The starting design was a nanobody against chorismate mutase from Chlamydiia, modelled with its CDRs and part of its framework resting on two neighbouring patches of the enzyme.

Target: MKMELLELRTMLDSLNEEIISLLAKRRALTQQVAALKKREKLPVFDGNRERLQIQKVREIAERYAIDPDVVEKLFDIYVAYCRQEMAKEMT

Starting nanobody: QVQLVESGGGLVQAGGSLRLSCAASGFTFIILVLRWYRQAPGKEREWVAAIGAFSSRAYYADSVKGRFTISRDNAKNTVYLQMNSLKPEDTAVYYCNVEELGKNLSTVDYWGQGTQVTVSA

A model of the two together, with the target as the first chain:
């Protein structure tokens, strides 16, 4: 498949929007989790859950031949952001 | 027309080795991520190994690490799975897989017909 550079850049711009949309969907679900935790008086941080999540994310990265160290760092940043937002909503 | 064709399966005793091949045609091979999956009777298809574009890093399922090696020959448009120290639980149909991104940003999975690997005790 031969594509021009401009066409590939346009496709990358579209994928960036799809990536951000998926992050927004994940954040919306995290907000629902926060509301549930507030109602049931559960802690914000669950270390066992986070360890299992990272292991699964790394395995998925490997299946797609994406460096799992890179993917883990991306998720660490985003999950930390979501955890901060969850803590604010529970205060 | 795109095609993936696996070969090299067979019957082997436990502890033995096999090398599977998958010939790819109709693709721009060097940019493909190539994968091997397997499916035992009555089980779900499971991922075995992947190798990234160009001859980049290879990755393996925990169950095969240290025993299997995925490699690619970009001149022959072929991906290989070297399987060593085979166990009866490795018995399965092995599939070559490619995922392609279309212009509409939908992905299409392509699969070969599979090759049977049987490991006897």
């Amino acid at each position: 498949m031969k594509m021009e550079l401009l066409e590939l850049r346009t496709m990358l711009d579209s994928l960036n929007e799809e990536i951000i949309s998926l992050l927004a969907k994940r954040r919306a679900l995290t907000q629902q989790v926060a509301a549930l935790k507030k109602r049931e008086k559960l802690p914000v941080f669950d270390g066992n859950r986070e360890r299992l999540q990272i292991q699964k994310v790394r395995e998925i990265a490997e299946r797609y031949a994406i460096d799992p160290d890179v993917v883990e760092k991306l998720f660490d940043i985003y999950v930390a952001y979501c955890r901060q937002e969850m803590a604010k909503e529970m205060t | 027309q795109v095609q993936l064709v696996e070969s090299g399966g067979g019957l082997v005793q436990a502890g033995g080795s096999l090398r599977l091949s998958c010939a790819a045609s109709g693709f721009t091979f060097i940019i493909l991520v190539l994968r091997w999956y397997r499916q035992a009777p009555g089980k779900e298809r499971e991922w075995v190994a992947a190798i990234g574009a160009f001859s980049s890093r290879a990755y393996y399922a925990d169950s095969v690490k240290g025993r299997f090696t995925i490699s690619r020959d970009n001149a022959k448009n072929t991906v290989y799975l070297q399987m060593n120290s085979l166990k009866p639980e490795d018995t399965a149909v092995y599939y070559c897989n490619v995922e392609e991104l279309g212009k509409n940003l939908s992905t299409v999975d392509y699969w070969g017909q599979g090759t049977q690997v049987t490991v006897s005790a």

Numbering is sequential along each chain, with no antibody scheme applied. Every structure and binding outcome here was computed, not measured.

The larger patch was a helix end and loop, target Glu62 to Pro68. Binder Arg35 hydrogen-bonded to the backbone of target Arg63, Trp47 lay against Glu62 and Arg63, Val33 met Ala65, Tyr59 spanned Glu62, Ala65 and Pro68, and Arg57 paired with Asp67. Binder Asp62 sat near the like-charged target Glu59. At the second patch, CDR3 set Lys103 against target Met3 and Glu7, and Leu105 against Met11, Ser14 and Leu15. Each mutant was compared with the incumbent, the best design so far.

The first mutant, R35K/Y59F/L101K/G102L, changed Arg35 and Tyr59 along with two CDR3 residues that grazed target Leu15 and Met11. With these included, the binder was predicted to underperform the incumbent. It had no reliable placement, and no single mutation could be blamed.

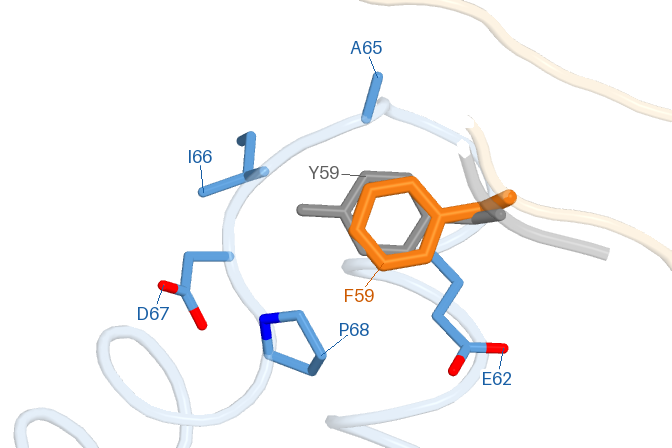
Y59F beside target Glu62 and Ala65 to Pro68, with the old side chain gray, the new one orange and target residues blue. Each close-up shows one of several predicted models, with close polar atoms joined by dashes; the text counts only contacts that most of the models share.

R35N/A50L/Y59F/G102M revisited three of those positions and enlarged Ala50, which lightly touched target Glu62, Arg63 and Ala65. This variant was predicted to bind far worse. Its position was uncertain; asparagine may have lacked arginine's reach, or leucine may have crowded the site.

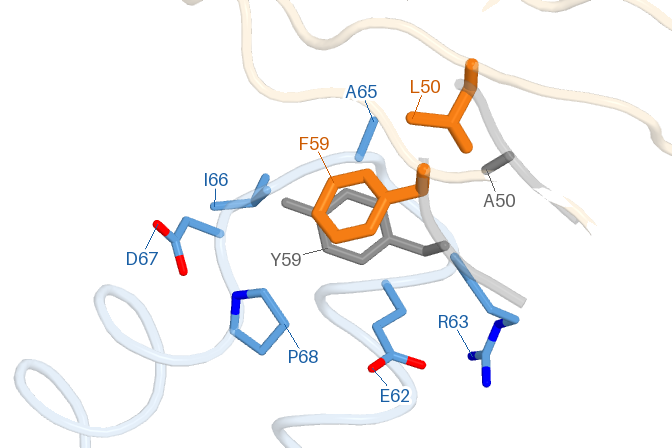
Y59F and A50L near target Glu62, Arg63, Ala65 and Pro68.

A50E changed that lightly touching alanine alone. When it went in, predicted affinity fell sharply. No dependable pose emerged, plausibly because a larger, acidic side chain fitted badly in a tight space near target Glu62.

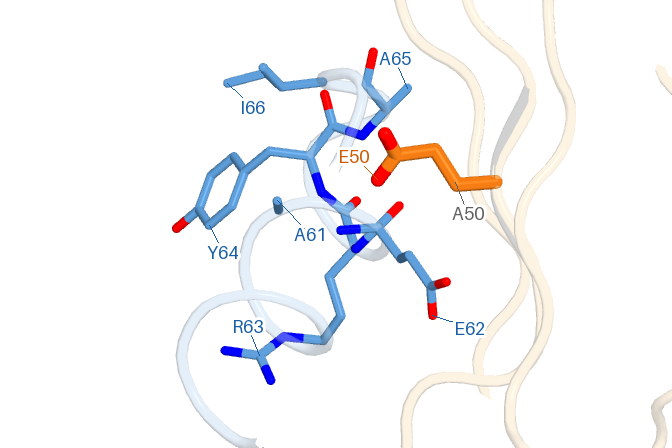
A50E laid onto the earlier design's pose, beside target Ala61 to Ile66.

Y59V replaced the CDR2 ring lying across target Glu62, Ala65 and Pro68. It seemed to diminish modelled affinity greatly. The binder had no settled position, suggesting that a short, branched side chain could not cover the same surface.

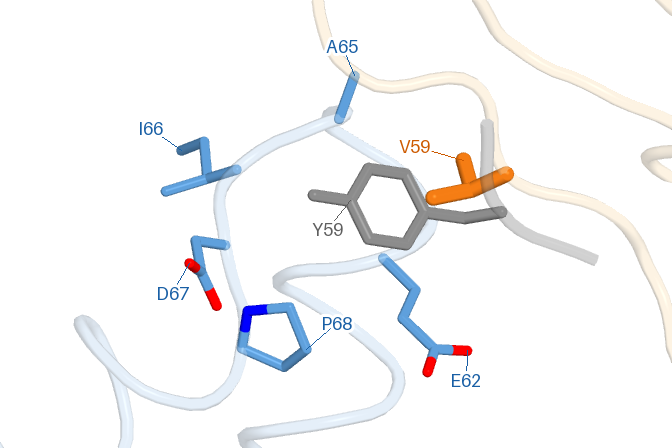
Y59V with target Glu62 and Ala65 to Pro68.

R35W exchanged the CDR1 hydrogen-bond donor to target Arg63 for a bulky ring. With it in place, the target was predicted to be engaged far worse. The pose was unreliable; rigid tryptophan probably could not reach the backbone as flexible arginine had.

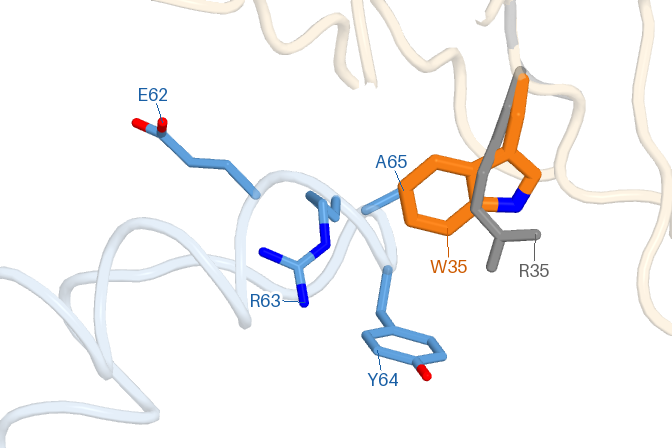
R35W laid onto the earlier design's pose, near target Glu62 to Ala65.

R35M/Y59I/E99S/L105P altered Arg35, Tyr59, the Leu105 on the target's Met11 helix, and Glu99, which brushed target Tyr64. The set was computed to be very unfavorable for binding. It gave no trustworthy pose, perhaps because a hydrogen-bond donor, a ring and a leucine went at once.

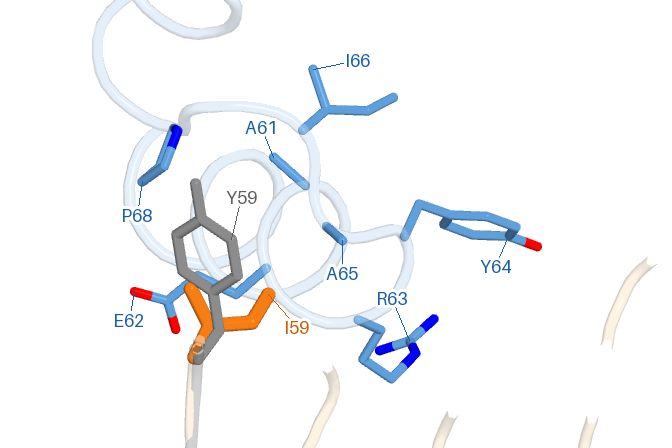
Y59I laid onto the earlier design's pose, with target Ala61 to Ile66 and Pro68.

A50V/I51V/E99R/L101I changed only light contacts: Ala50 and Ile51 near target Ala65, Glu99 near Tyr64, and Leu101 near Leu15. Carrying these, the binder was expected to fall behind the incumbent. Its placement was unclear, leaving the cause unresolved.

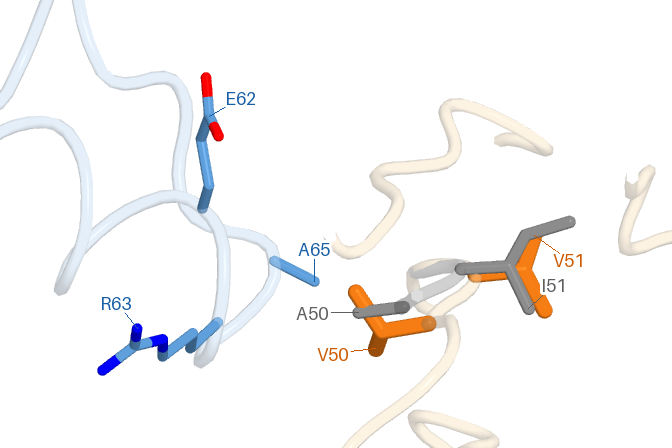
A50V and I51V near target Glu62, Arg63 and Ala65.

V33L/R35E/G52I/Y59W enlarged Val33, Gly52 and Tyr59, all bordering target Ala65, and reversed the charge of Arg35. The variant was expected to bind much worse. No firm pose was found; crowding was plausible, and glutamate could not donate arginine's hydrogen bond.

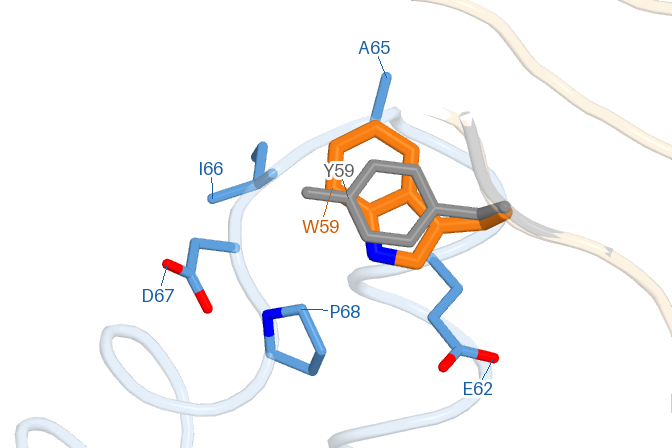
Y59W laid onto the earlier design's pose, against target Glu62 and Ala65 to Pro68.

I51L/G52T/Y59I/L105Y changed two residues skimming target Ala65, plus Tyr59 and Leu105, one from each patch. Predicted affinity dropped steeply. The binder could not be placed with confidence, consistent with Y59V, though the other mutations may have contributed.

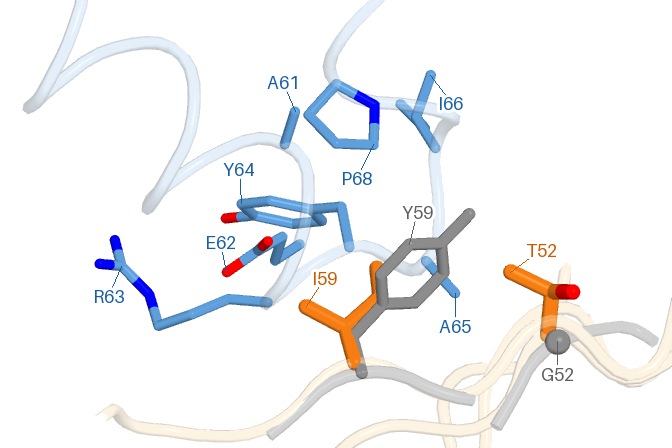
Y59I and G52T laid onto the earlier design's pose, near target Ala61 to Ile66 and Pro68.

G52H put a ring where glycine had grazed target Ala65. It seemed to leave modelled affinity intact, and the incumbent stayed. His52 touched Ala65 just as lightly, suggesting spare room. Elsewhere, binder Phe29 gained target Met11, Ala50 settled on Arg63, and Val33 moved from Ala65 to Tyr64. Binder Lys103 left Met3, and Asp62 no longer sat close to Glu59.

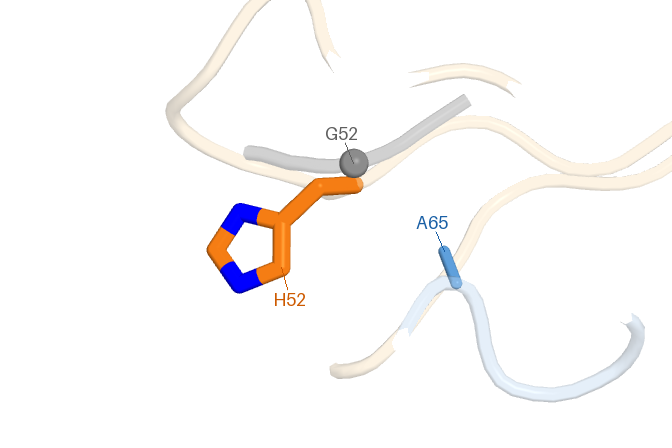
G52H beside target Ala65.

F54Q replaced a CDR2 phenylalanine that had no lasting target contact. With it, the target was predicted to be engaged better, and this mutant became the incumbent. Gln54 made no lasting contact either. The surrounding shifts matched those of the neutral G52H, so the contacts did not explain the gain.

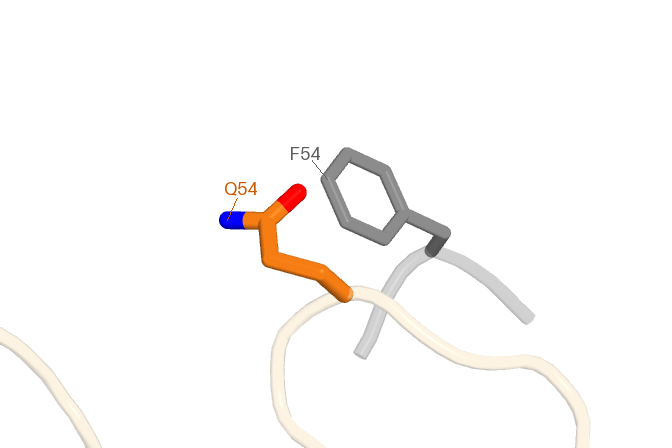
F54Q, with no target residue close enough to draw.

L32I/G52N/E99L/K103R was built on F54Q. Leu32 had no steady contact, Gly52 grazed target Ala65, Glu99 now lay against Tyr64, and Lys103 only brushed Met11. The set was computed to be favorable for binding and was carried forward whole. Contacts changed little, with Arg103 adding a light touch on target Met1. Leucine may have suited the Tyr64 ring better than charged glutamate did, but no mutant isolated that change.

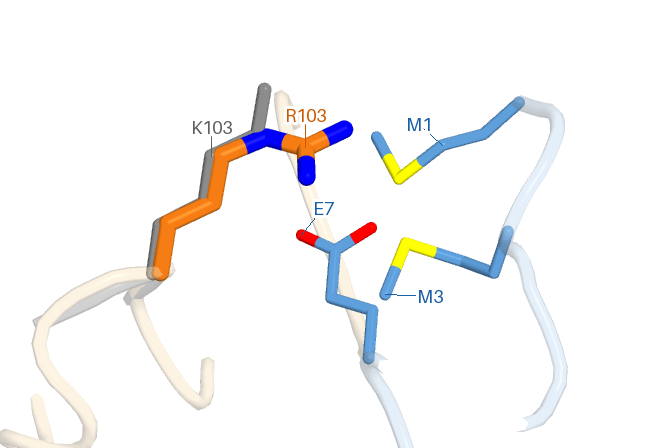
K103R near target Met1, Met3 and Glu7.

A50E/N52G/Y59L/L105I restored Gly52 near target Ala65 and replaced Ala50, Tyr59 and Leu105, which rested on Arg63, the Glu62 to Pro68 stretch, and Met11 and Leu15 respectively. With these included, the binder was predicted to trail the incumbent badly. It had no reliable pose; A50E alone had done as much earlier.

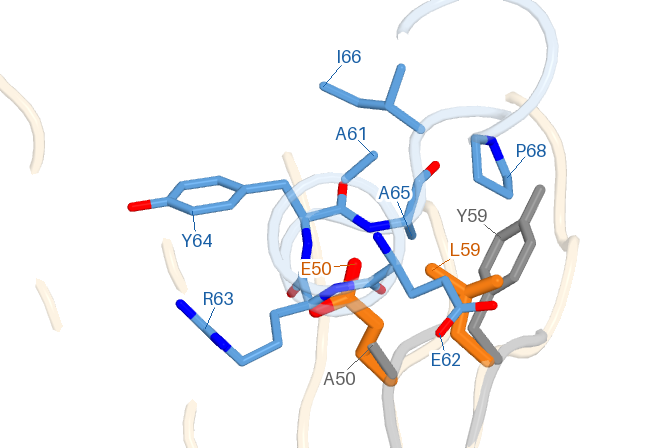
Y59L and A50E laid onto the earlier design's pose, with target Ala61 to Ile66 and Pro68.

R35K/Y59H/L99I/R103K made fairly conservative swaps at the residues meeting target Arg63, Glu62 to Pro68, Tyr64, and Met1 and Met11. This variant was predicted to bind worse. His59 and Ile99 kept their predecessors' contacts, and binder Arg57 leaned on target Asp67. Lys35, however, only grazed Arg63, and the lost hydrogen bond was a likely contributor.

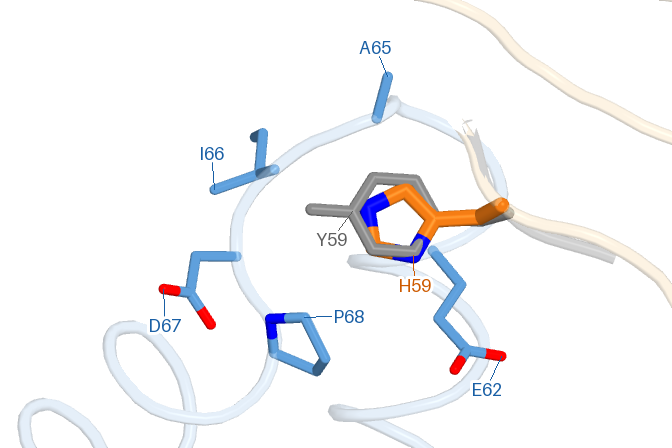
Y59H against target Glu62 and Ala65 to Pro68.

Y59R put a cation in place of the ring spanning target Glu62, Ala65 and Pro68. Predicted affinity fell. Arg59 formed a salt bridge with Glu62 but gave up Ala65 and Pro68, while binder Arg57 settled along target Ala65 to Asp67. The charge pair apparently did not repay the ring's broad coverage.

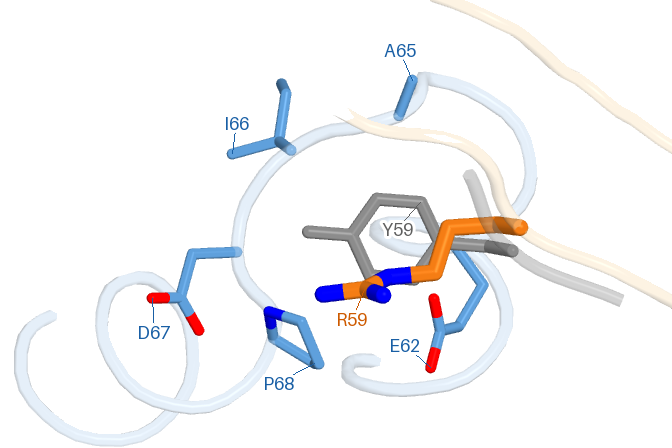
Y59R with target Glu62 and Ala65 to Pro68.

R103K reverted the arginine that lightly touched target Met1 and Met11. It seemed to leave computed affinity unchanged, and Arg103 was retained. Lysine made the same faint contacts, suggesting that K103R had contributed little to the earlier gain.

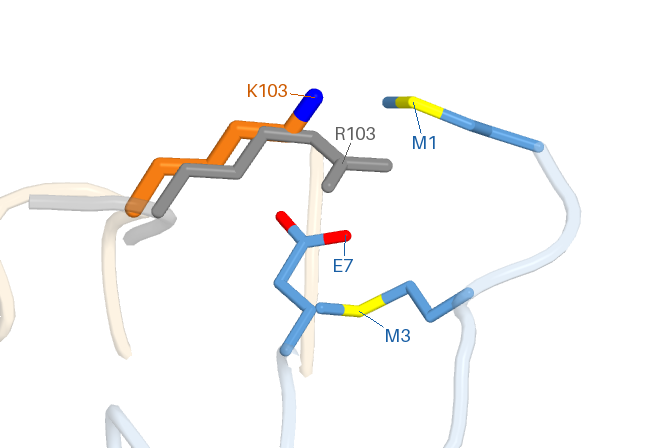
R103K near target Met1, Met3 and Glu7.

R35Y replaced the arginine bonded to the backbone of target Arg63. With it in place, the target was predicted to be engaged worse. Tyr35 kept a backbone hydrogen bond and rested on Arg63, but binder Trp47 lost target Glu62 and Ala50 lost Arg63. The ring may have displaced its neighbours, so the bond alone did not appear sufficient.

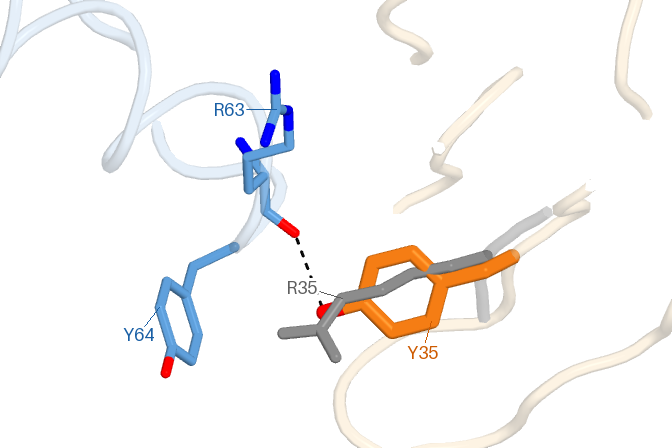
R35Y beside target Arg63 and Tyr64.

T28V removed a hydroxyl from a CDR1 residue that skimmed target Met1. It was computed to be neutral for binding and was not kept. Val28 made no steady contact, implying that this peripheral touch mattered little.

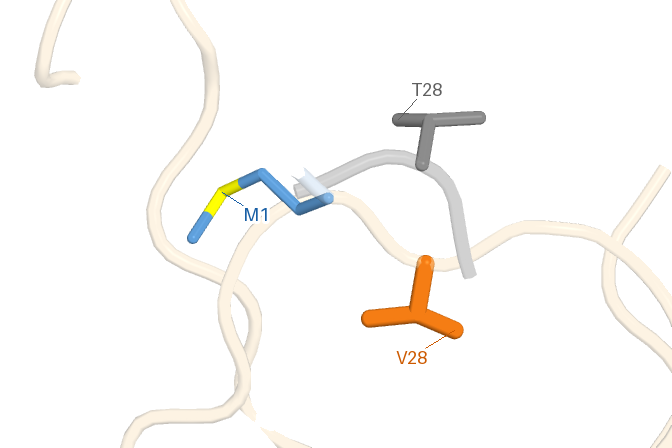
T28V near target Met1.

R35L/Y59N/R103K/L105Y changed the donor to target Arg63, the ring over Glu62 to Pro68, and both CDR3 residues near Met11. With these included, the binder was predicted to fall far short of the incumbent. Leu35 only grazed Arg63, and Lys103 lost contact. Asn59 bonded to the Glu62 backbone but left Ala65 and Pro68, while binder Arg57 lay along Ala65 to Asp67. Tyr105 touched target Met11 and Ser14 but lost Leu15. Both patches had probably been weakened.

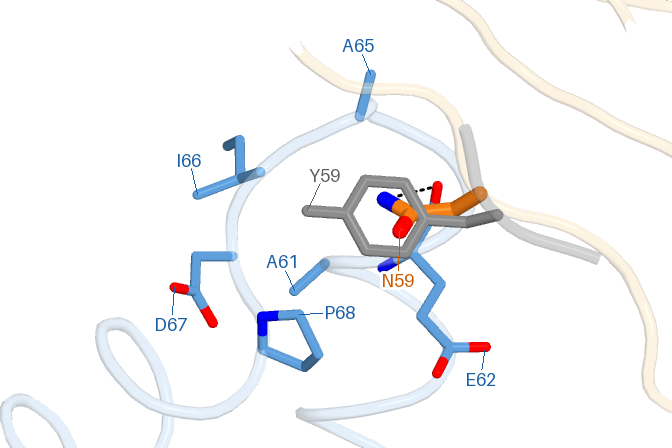
Y59N with target Ala61, Glu62 and Ala65 to Pro68.

The best design overall was L32I/G52N/F54Q/E99L/K103R. It was predicted to bind far better than the start, with moderate confidence in its interface.

Final nanobody: QVQLVESGGGLVQAGGSLRLSCAASGFTFIIIVLRWYRQAPGKEREWVAAINAQSSRAYYADSVKGRFTISRDNAKNTVYLQMNSLKPEDTAVYYCNVLELGRNLSTVDYWGQGTQVTVSA

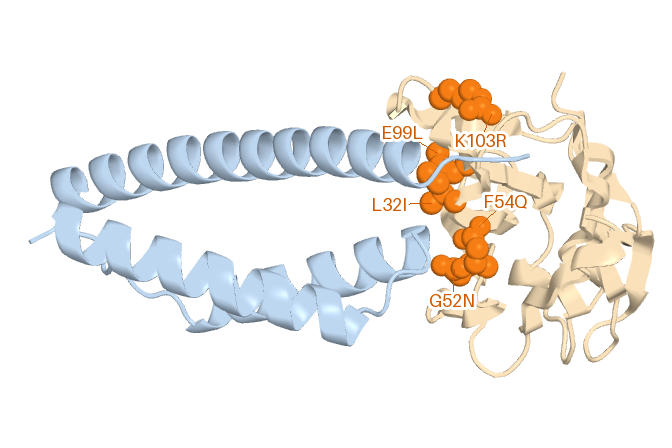
The whole final complex, with the target pale blue, the binder pale orange, and side chains that differ from the start as orange spheres.

For this target, the predictions favored a close fit around its Glu62 to Pro68 stretch. Binder position 35 did best with arginine, reaching the Arg63 backbone without disturbing neighbours, and position 59 with tyrosine, covering Glu62, Ala65 and Pro68. Every mutant altering either fared worse, although many carried other changes. Small Ala50 and the untested Trp47 sat against Arg63, while Val33 and Leu99 gave target Tyr64 nonpolar partners. At the second patch, binder Phe29 covered target Met1, Met3 and Met11, and Leu105 met Met11 and Leu15, suggesting a preference for hydrophobic side chains, though neither was varied alone.

Binder positions 28, 52 and 103 tolerated the single swaps tried, and glutamine was favored over phenylalanine at 54. The predictions argued against acid, and probably bulk, at 50, against rings or shorter side chains at 35, and against trading Tyr59's coverage for a salt bridge.